The target is a type II toxin-antitoxin system VapC family toxin from Cyanophyceae.

Target sequence: MKVLFDTSVLVAAFEVSHSRHSVCLPWLQRAQEKEIDGYLSTHTLAELYSVLTRLPVRPPISPPLAQRLVDSKLRLKSGNHKRFLLV

Starting binder: SREERRRERRMVELGERYEREGRLSEADQDEVVRLLEQMSRREAERVARRLRREGLSEEFIRFVIIIANVLLPN

Backbone model:
């Protein structure tokens, strides 16, 4: 099954206090486990970087850390270099 | 396991540093990420529970959980 993940779904999946967290996190996890084919646009990647660095969280996520986190979402854990396909 | 206990203790130490200093350096943030990258989802959940038992702030625990949600499969 192919699923396009937009920024709002990903942010909801990351943030435990988000009202849709319990719905969105399982979908993210299914793509991370390769149970579904998750897709991201390059626009969504850029938005993720912006959102992560601007989250109202303490400590704030530094720009180098935000870049590392975005890069890690593209990596596959079992030998491929990507968890998500760019569109 | 012995490595799991070491990672758990180190995460507690980083949280205590955050509580004392009111900030977490880029190097310390990198260490949080490195520790989480070595964990399973279940281990990360256990670590989060330990952080709560130690009385660490919700700020630090939320930071750890957000990063874990980005990094770790189910």
């Amino acid at each position: 099954m192919k699923v396009l993940f937009d920024t709002s779904v990903l942010v909801a999946a990351f943030e435990v206090s988000h009202s849709r967290h319990s719905v969105c996190l399982p979908w993210l996890q299914r793509a991370q486990e390769k149970e579904i084919d998750g897709y991201l646009s390059t626009h969504t990647l850029a938005e993720l970087y912006s959102v992560l660095t601007r989250l109202p969280v303490r400590p704030p996520i530094s720009p180098p850390l935000a870049q590392r986190l975005v890069d890690s979402k593209l990596r596959l854990k079992s030998g491929n270099h990507k968890r998500f396909l760019l569109v | 396991s012995r490595e799991e206990r070491r990672r758990e203790r180190r995460m507690v130490e980083l949280g205590e540093r955050y509580e004392r200093e009111g900030r977490l350096s880029e190097a310390d943030q990198d260490e949080v990420v490195r520790l989480l990258e070595q964990m399973s989802r279940r281990e990360a959940e256990r670590v989060a529970r330990r952080l709560r038992r130690e009385g660490l702030s919700e700020e630090f625990i939320r930071f750890v959980i957000i990063i874990a949600n980005v990094l770790l499969p189910n």

All structures and outcomes here are computed predictions, not laboratory measurements.

Q: Trial 1 makes I66→N + N69→K in the binder. I66, in helix 4, touches target F14, E15 and V57; N69, just beyond, touches target L25 and hydrogen-bonds to F14's backbone. What happens?

A: The pair is predicted to be highly damaging, leaving no reliable pose. Polar asparagine may suit this largely greasy patch poorly, though lysine could also be responsible.

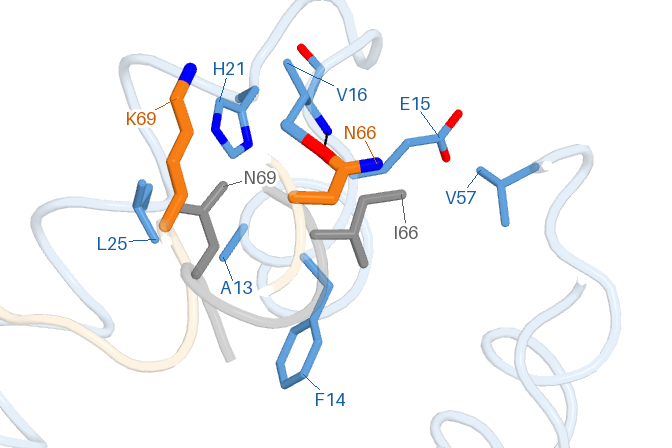
I66→N + N69→K near target F14, E15 and V57, with old side chains gray, new ones orange and target residues blue. These views use one predicted model apiece and draw its polar contacts as dashes; the description keeps to bonds found in a majority of the models.

Q: Binder V33, in helix 2, rests against target L65 and R68. How does trial 2, V33→W, fare?

A: It is predicted to be strongly advantageous and becomes the running best. Tryptophan keeps the same partners, and its broad ring probably covers them more fully. Binder I67 also reaches target L65, although binder E37 loses its salt bridge to target R68.

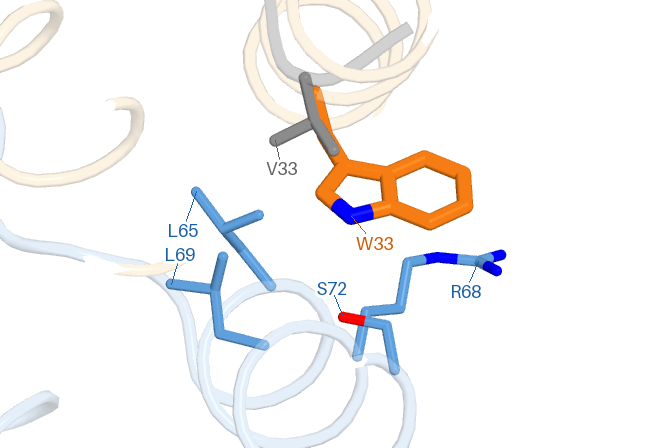
V33→W beside target L65 and R68.

Q: Trial 3 is R34→K + N69→L. Binder R34 has no lasting target contact, while N69 hydrogen-bonds to target F14's backbone. What follows?

A: The changes are predicted to be damaging. Leucine still touches F14 but cannot make that bond, and the binder's tail loses contacts with target Q32 and E33, which may explain the decline.

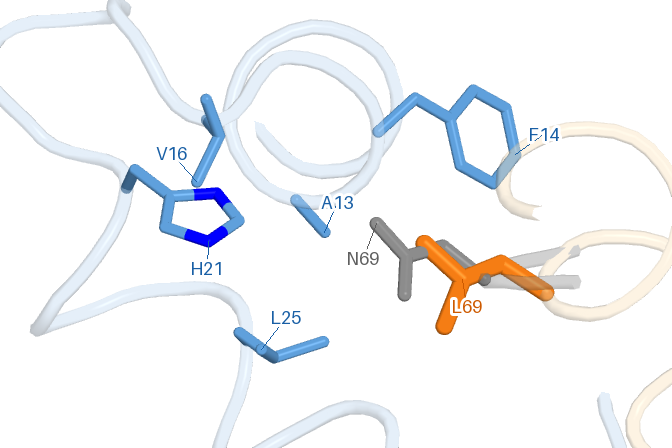
N69→L beside target F14 and L25.

Q: Trial 4 combines Y18→F + E59→D + V70→I. On the target, helix 1's Y18 touches P59, helix 4's E59 touches R58, and the tail's V70 touches F14 and L69. Does this help?

A: The set is predicted to be advantageous, and all three changes join the running best. Binder F18 touches both R58 and P59, D59 forms a salt bridge with R58, and I70 keeps valine's partners. The new charge pairing may contribute, but no change is tested alone.

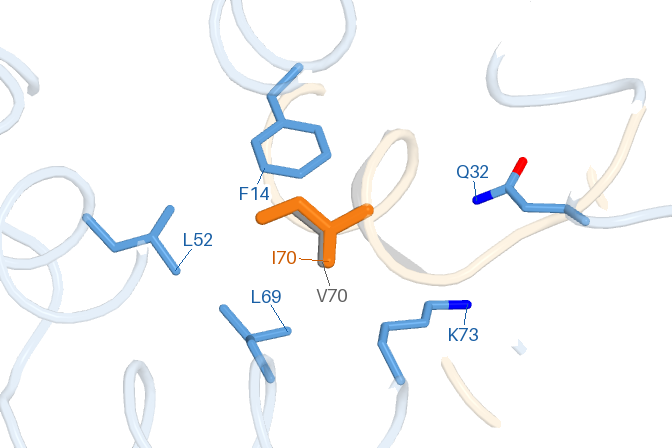
V70→I among target F14, Q32 and L69.

Q: Binder F18 lies against target R58 and P59. Binder R62, in helix 4, pairs with target E15 and hydrogen-bonds to P56's backbone. What about trial 5, F18→K + R62→A?

A: Predicted to be severely damaging, it yields no dependable pose. Alanine cannot make arginine's polar contacts, and lysine may be repelled by target R58.

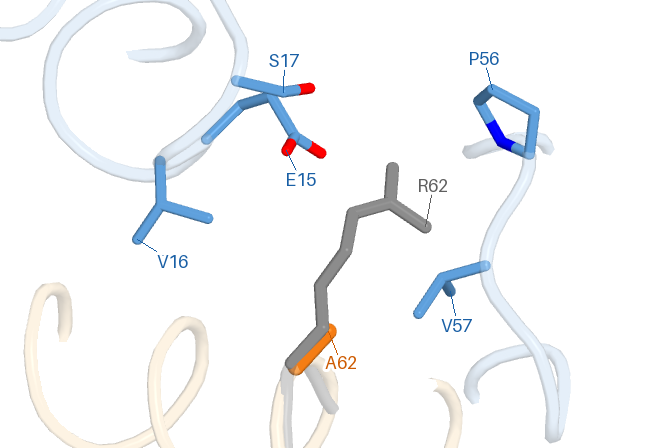
R62→A, laid onto the earlier pose, near target E15 and P56.

Q: Trial 6 tries E26→K + I70→L. Binder E26, in helix 2, touches target P64, and I70 touches target F14 and L69. What results?

A: This pair is predicted to be very damaging, and the binder cannot be placed confidently. The contacts do not reveal whether the charge reversal or the altered branching is responsible.

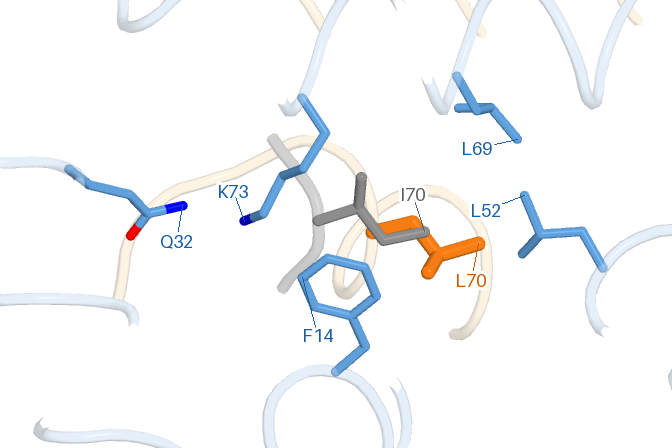
I70→L near target F14 and L69.

Q: Binder I65, in helix 4, touches target V16, while the tail's L71 contacts target L69 and K73. How does trial 7, I65→K + L71→D, compare?

A: It is predicted to be advantageous, and both changes enter the running best. K65 still touches V16, while D71 now meets target H21. Binder R41, in helix 3, gains a hydrogen bond to target Q29 and a salt bridge to target E33, though binder N69 loses its bond to F14. The benefit may come from this rearrangement more than from either new side chain.

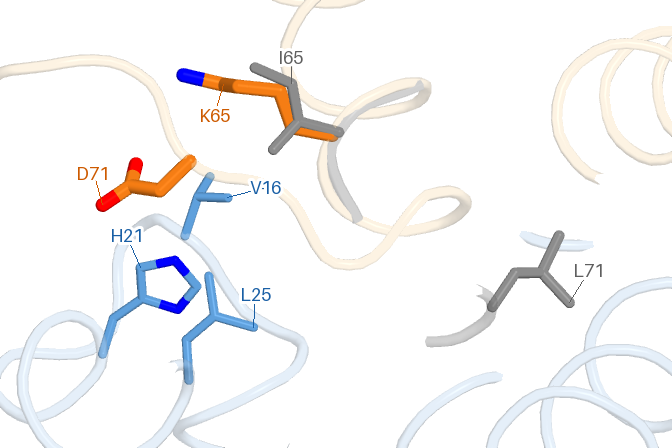
I65→K + L71→D near target V16 and H21, with the old binder laid onto the new pose.

Q: Trial 8 makes R41→D, at the binder residue holding target Q29 and E33. What is the effect?

A: Alone, this change is predicted to be highly damaging. Aspartate makes no lasting contact, and binder I66 and N69 leave target F14. Arginine's reach and positive charge probably help anchor this arrangement.

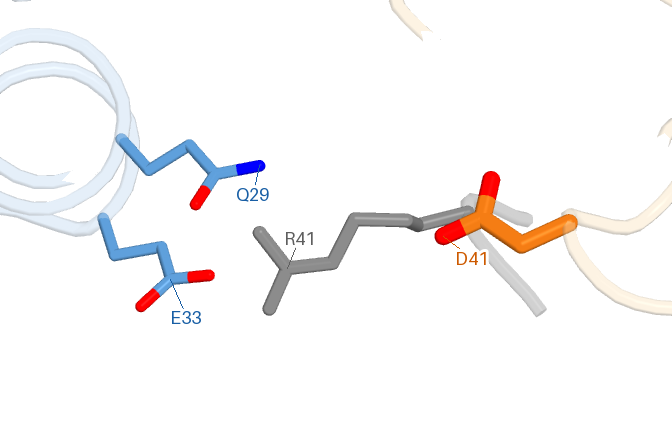
R41→D near target Q29 and E33.

Q: Trial 9 is E26→D + W33→V + A68→D. On the target, E26 touches S62 and P64, W33 covers L65 and R68, and the backbone of helix 4's A68 bonds to K73. How does it go?

A: The combination is predicted to be strongly damaging. Binder D26 loses its contacts, while V33 and D68 keep theirs. Giving up tryptophan plausibly contributes, given trial 2.

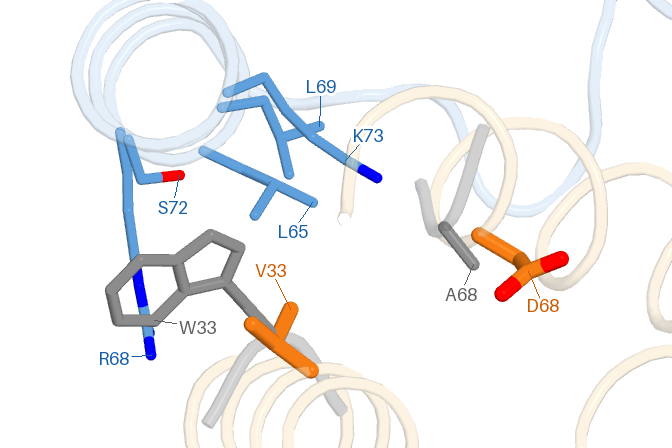
W33→V + A68→D near target L65, R68 and K73.

Q: What of trial 10, F18→I + R41→Q + I70→V? Binder F18 touches target R58 and P59, R41 holds target Q29 and E33, and I70 now only grazes the target.

A: A heavily damaging effect is predicted. I18 retains only P59, and neither Q41 nor V70 keeps a steady contact. Losing the salt bridge is a likely contributor.

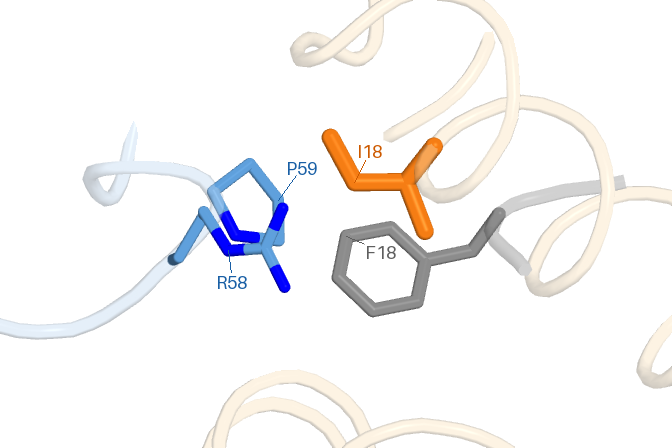
F18→I beside target R58 and P59.

Q: Trial 11 brings F18→R + L24→A + D71→E. Binder F18 and loop residue L24 share target P59, and D71 touches target H21. What comes of it?

A: No credible pose emerges from a set predicted to be very damaging. It may strip nonpolar cover from P59 while putting a positive charge beside target R58.

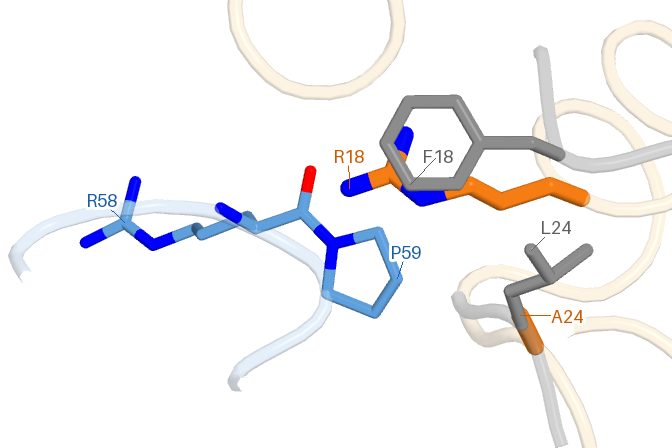
F18→R + L24→A near target R58 and P59.

Q: Trial 12 alters helix 4 with F60→Y + F63→H + I67→L. On the target, F60 grazes R58, F63 touches P59, I61 and L65, and I67 touches I61, L65, L69 and K73. What happens?

A: The changes are predicted to be tolerated, with about the same result, and the running best stays. H63 keeps only P59, L67 only L65, and Y60 has no steady partner. The contacts do not explain why these losses cost so little.

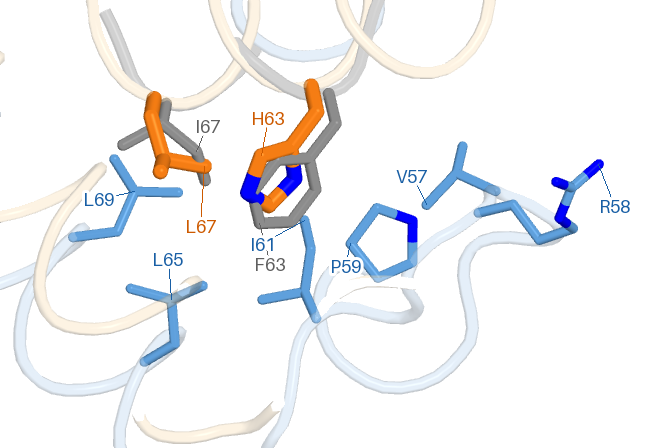
F63→H + I67→L near target P59, I61 and L65.

Q: Binder R41 pairs with target E33, and binder D59 with target R58. How does trial 13, R41→N + D59→A, turn out?

A: It is predicted to be damaging. N41 has no steady contact and A59 merely brushes R58, so the lost salt bridges are the likely cause.

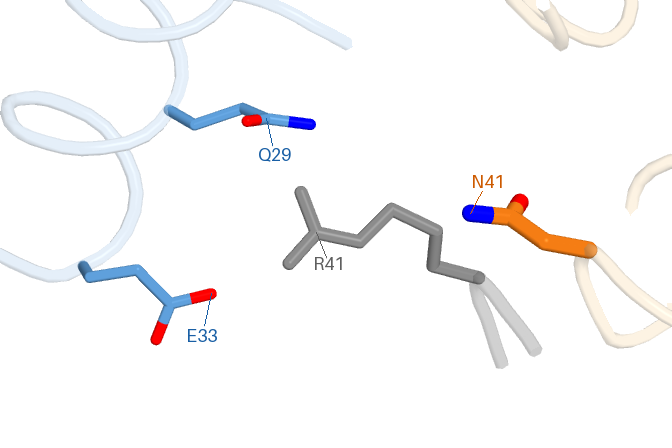
R41→N near target Q29 and E33.

Q: Trial 14 is Q29→Y + R41→K + R62→A. Binder Q29, in helix 2, hydrogen-bonds to target P60 and S62; R41 pairs with target E33, and R62 with target E15. What is the outcome?

A: The trio is predicted to be severely damaging, without a trustworthy pose. Tyrosine probably cannot reproduce glutamine's bonds, and alanine removes a salt bridge. Lysine's own effect cannot be separated out.

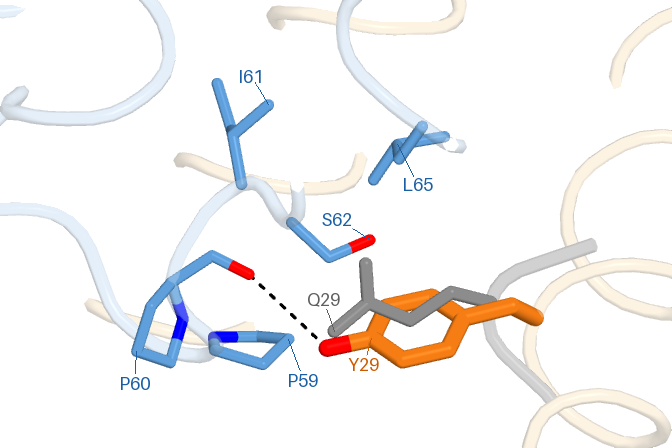
Q29→Y near target P60, S62 and L65.

Q: On the target, binder F18 touches R58 and P59, R41 holds Q29 and E33, and I66 touches F14. What does trial 15, F18→L + R41→F + I66→A, do?

A: It is predicted to be highly damaging, and the pose shifts. L18 keeps only P59, F41 finds no steady partner, and A66 just skims target V16. Reduced nonpolar contact probably compounds the lost salt bridge.

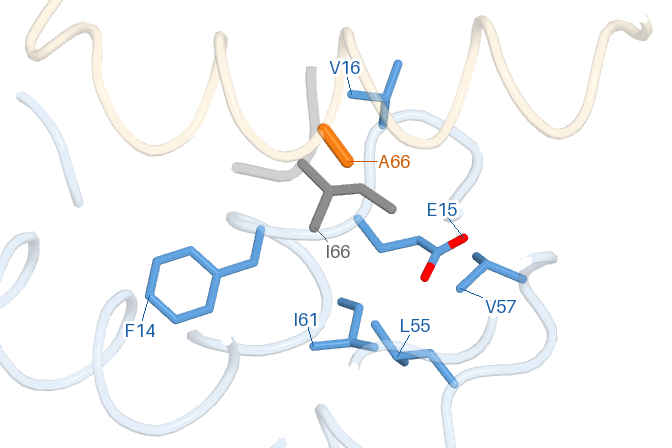
I66→A near target F14 and V16.

Q: Trial 16 makes E26→D + R62→P + I66→R. On the target, E26 touches S62 and P64, R62 bonds to E15, S17 and P56, and I66 touches F14. How does it fare?

A: The predicted effect is strongly damaging, with no reliable pose. Proline may disrupt helix 4 as well as removing those bonds, and arginine brings charge to a nonpolar contact.

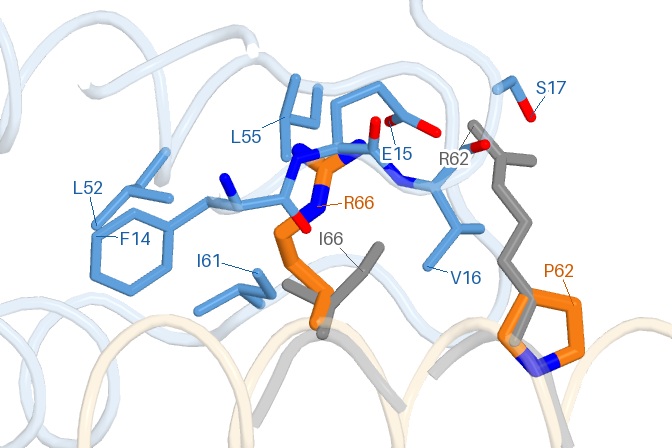
R62→P + I66→R, laid onto the earlier pose, near target F14, E15 and S17.

Q: Trial 17 is L24→T + R41→F + A68→L. On the target, L24 touches P59, R41 holds Q29 and E33, and A68's backbone bonds to K73. What follows?

A: These changes are predicted to be very damaging. T24 still touches P59, but F41 has no steady contact and L68 only grazes K73. Losing arginine again seems a likely factor.

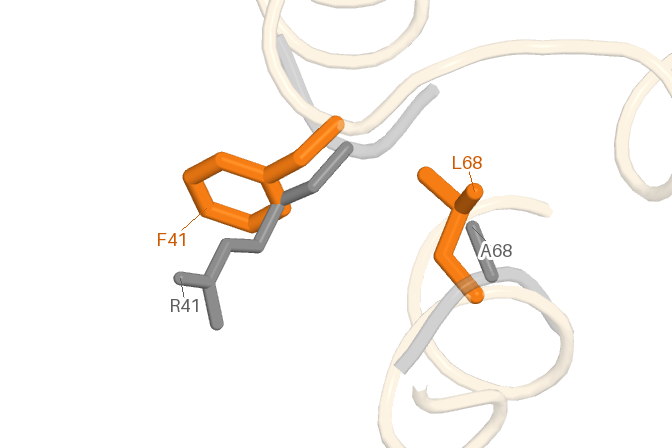
R41→F + A68→L, with the old binder laid onto the new pose and no target residue close enough to draw.

Q: Which design is best overall?

A: The trial 7 design, carrying Y18→F + V33→W + E59→D + I65→K + V70→I + L71→D, is predicted to be far better than the start and has a confidently modelled interface.

Final binder: SREERRRERRMVELGERFEREGRLSEADQDEVWRLLEQMSRREAERVARRLRREGLSEDFIRFVKIIANIDLPN

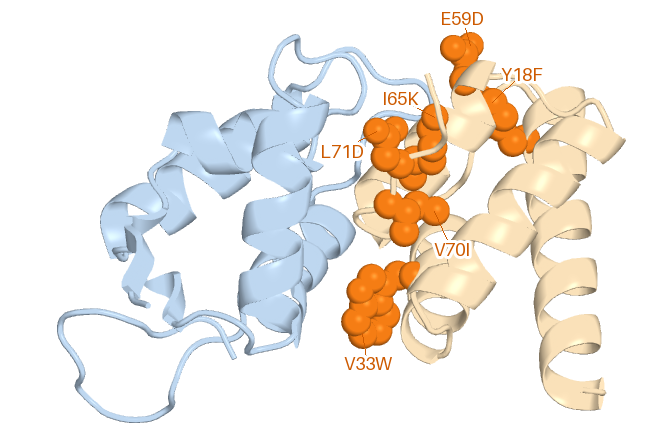
The final complex, target pale blue and binder pale orange, with side chains that differ from the start as orange spheres.

Q: What does this target want from a binder?

A: The clearest predictions, from single changes, favor a large aromatic at binder position 33, over target L65 and R68, and, in the final arrangement, arginine at binder position 41, reaching target Q29 and E33.

Combined changes give less certain support for binder F18 and L24 around target P59, nonpolar I66 against target F14, and E26 beside target P64. They also favor binder D59 opposite target R58, R62 opposite target E15, and Q29 bonding to target P60 and S62. Binder positions 60, 63 and 67 appear more forgiving.

The predictions argue against an acid at binder position 41, and more tentatively against positive charge at 18, removing arginine at 62, or small or polar side chains at 66.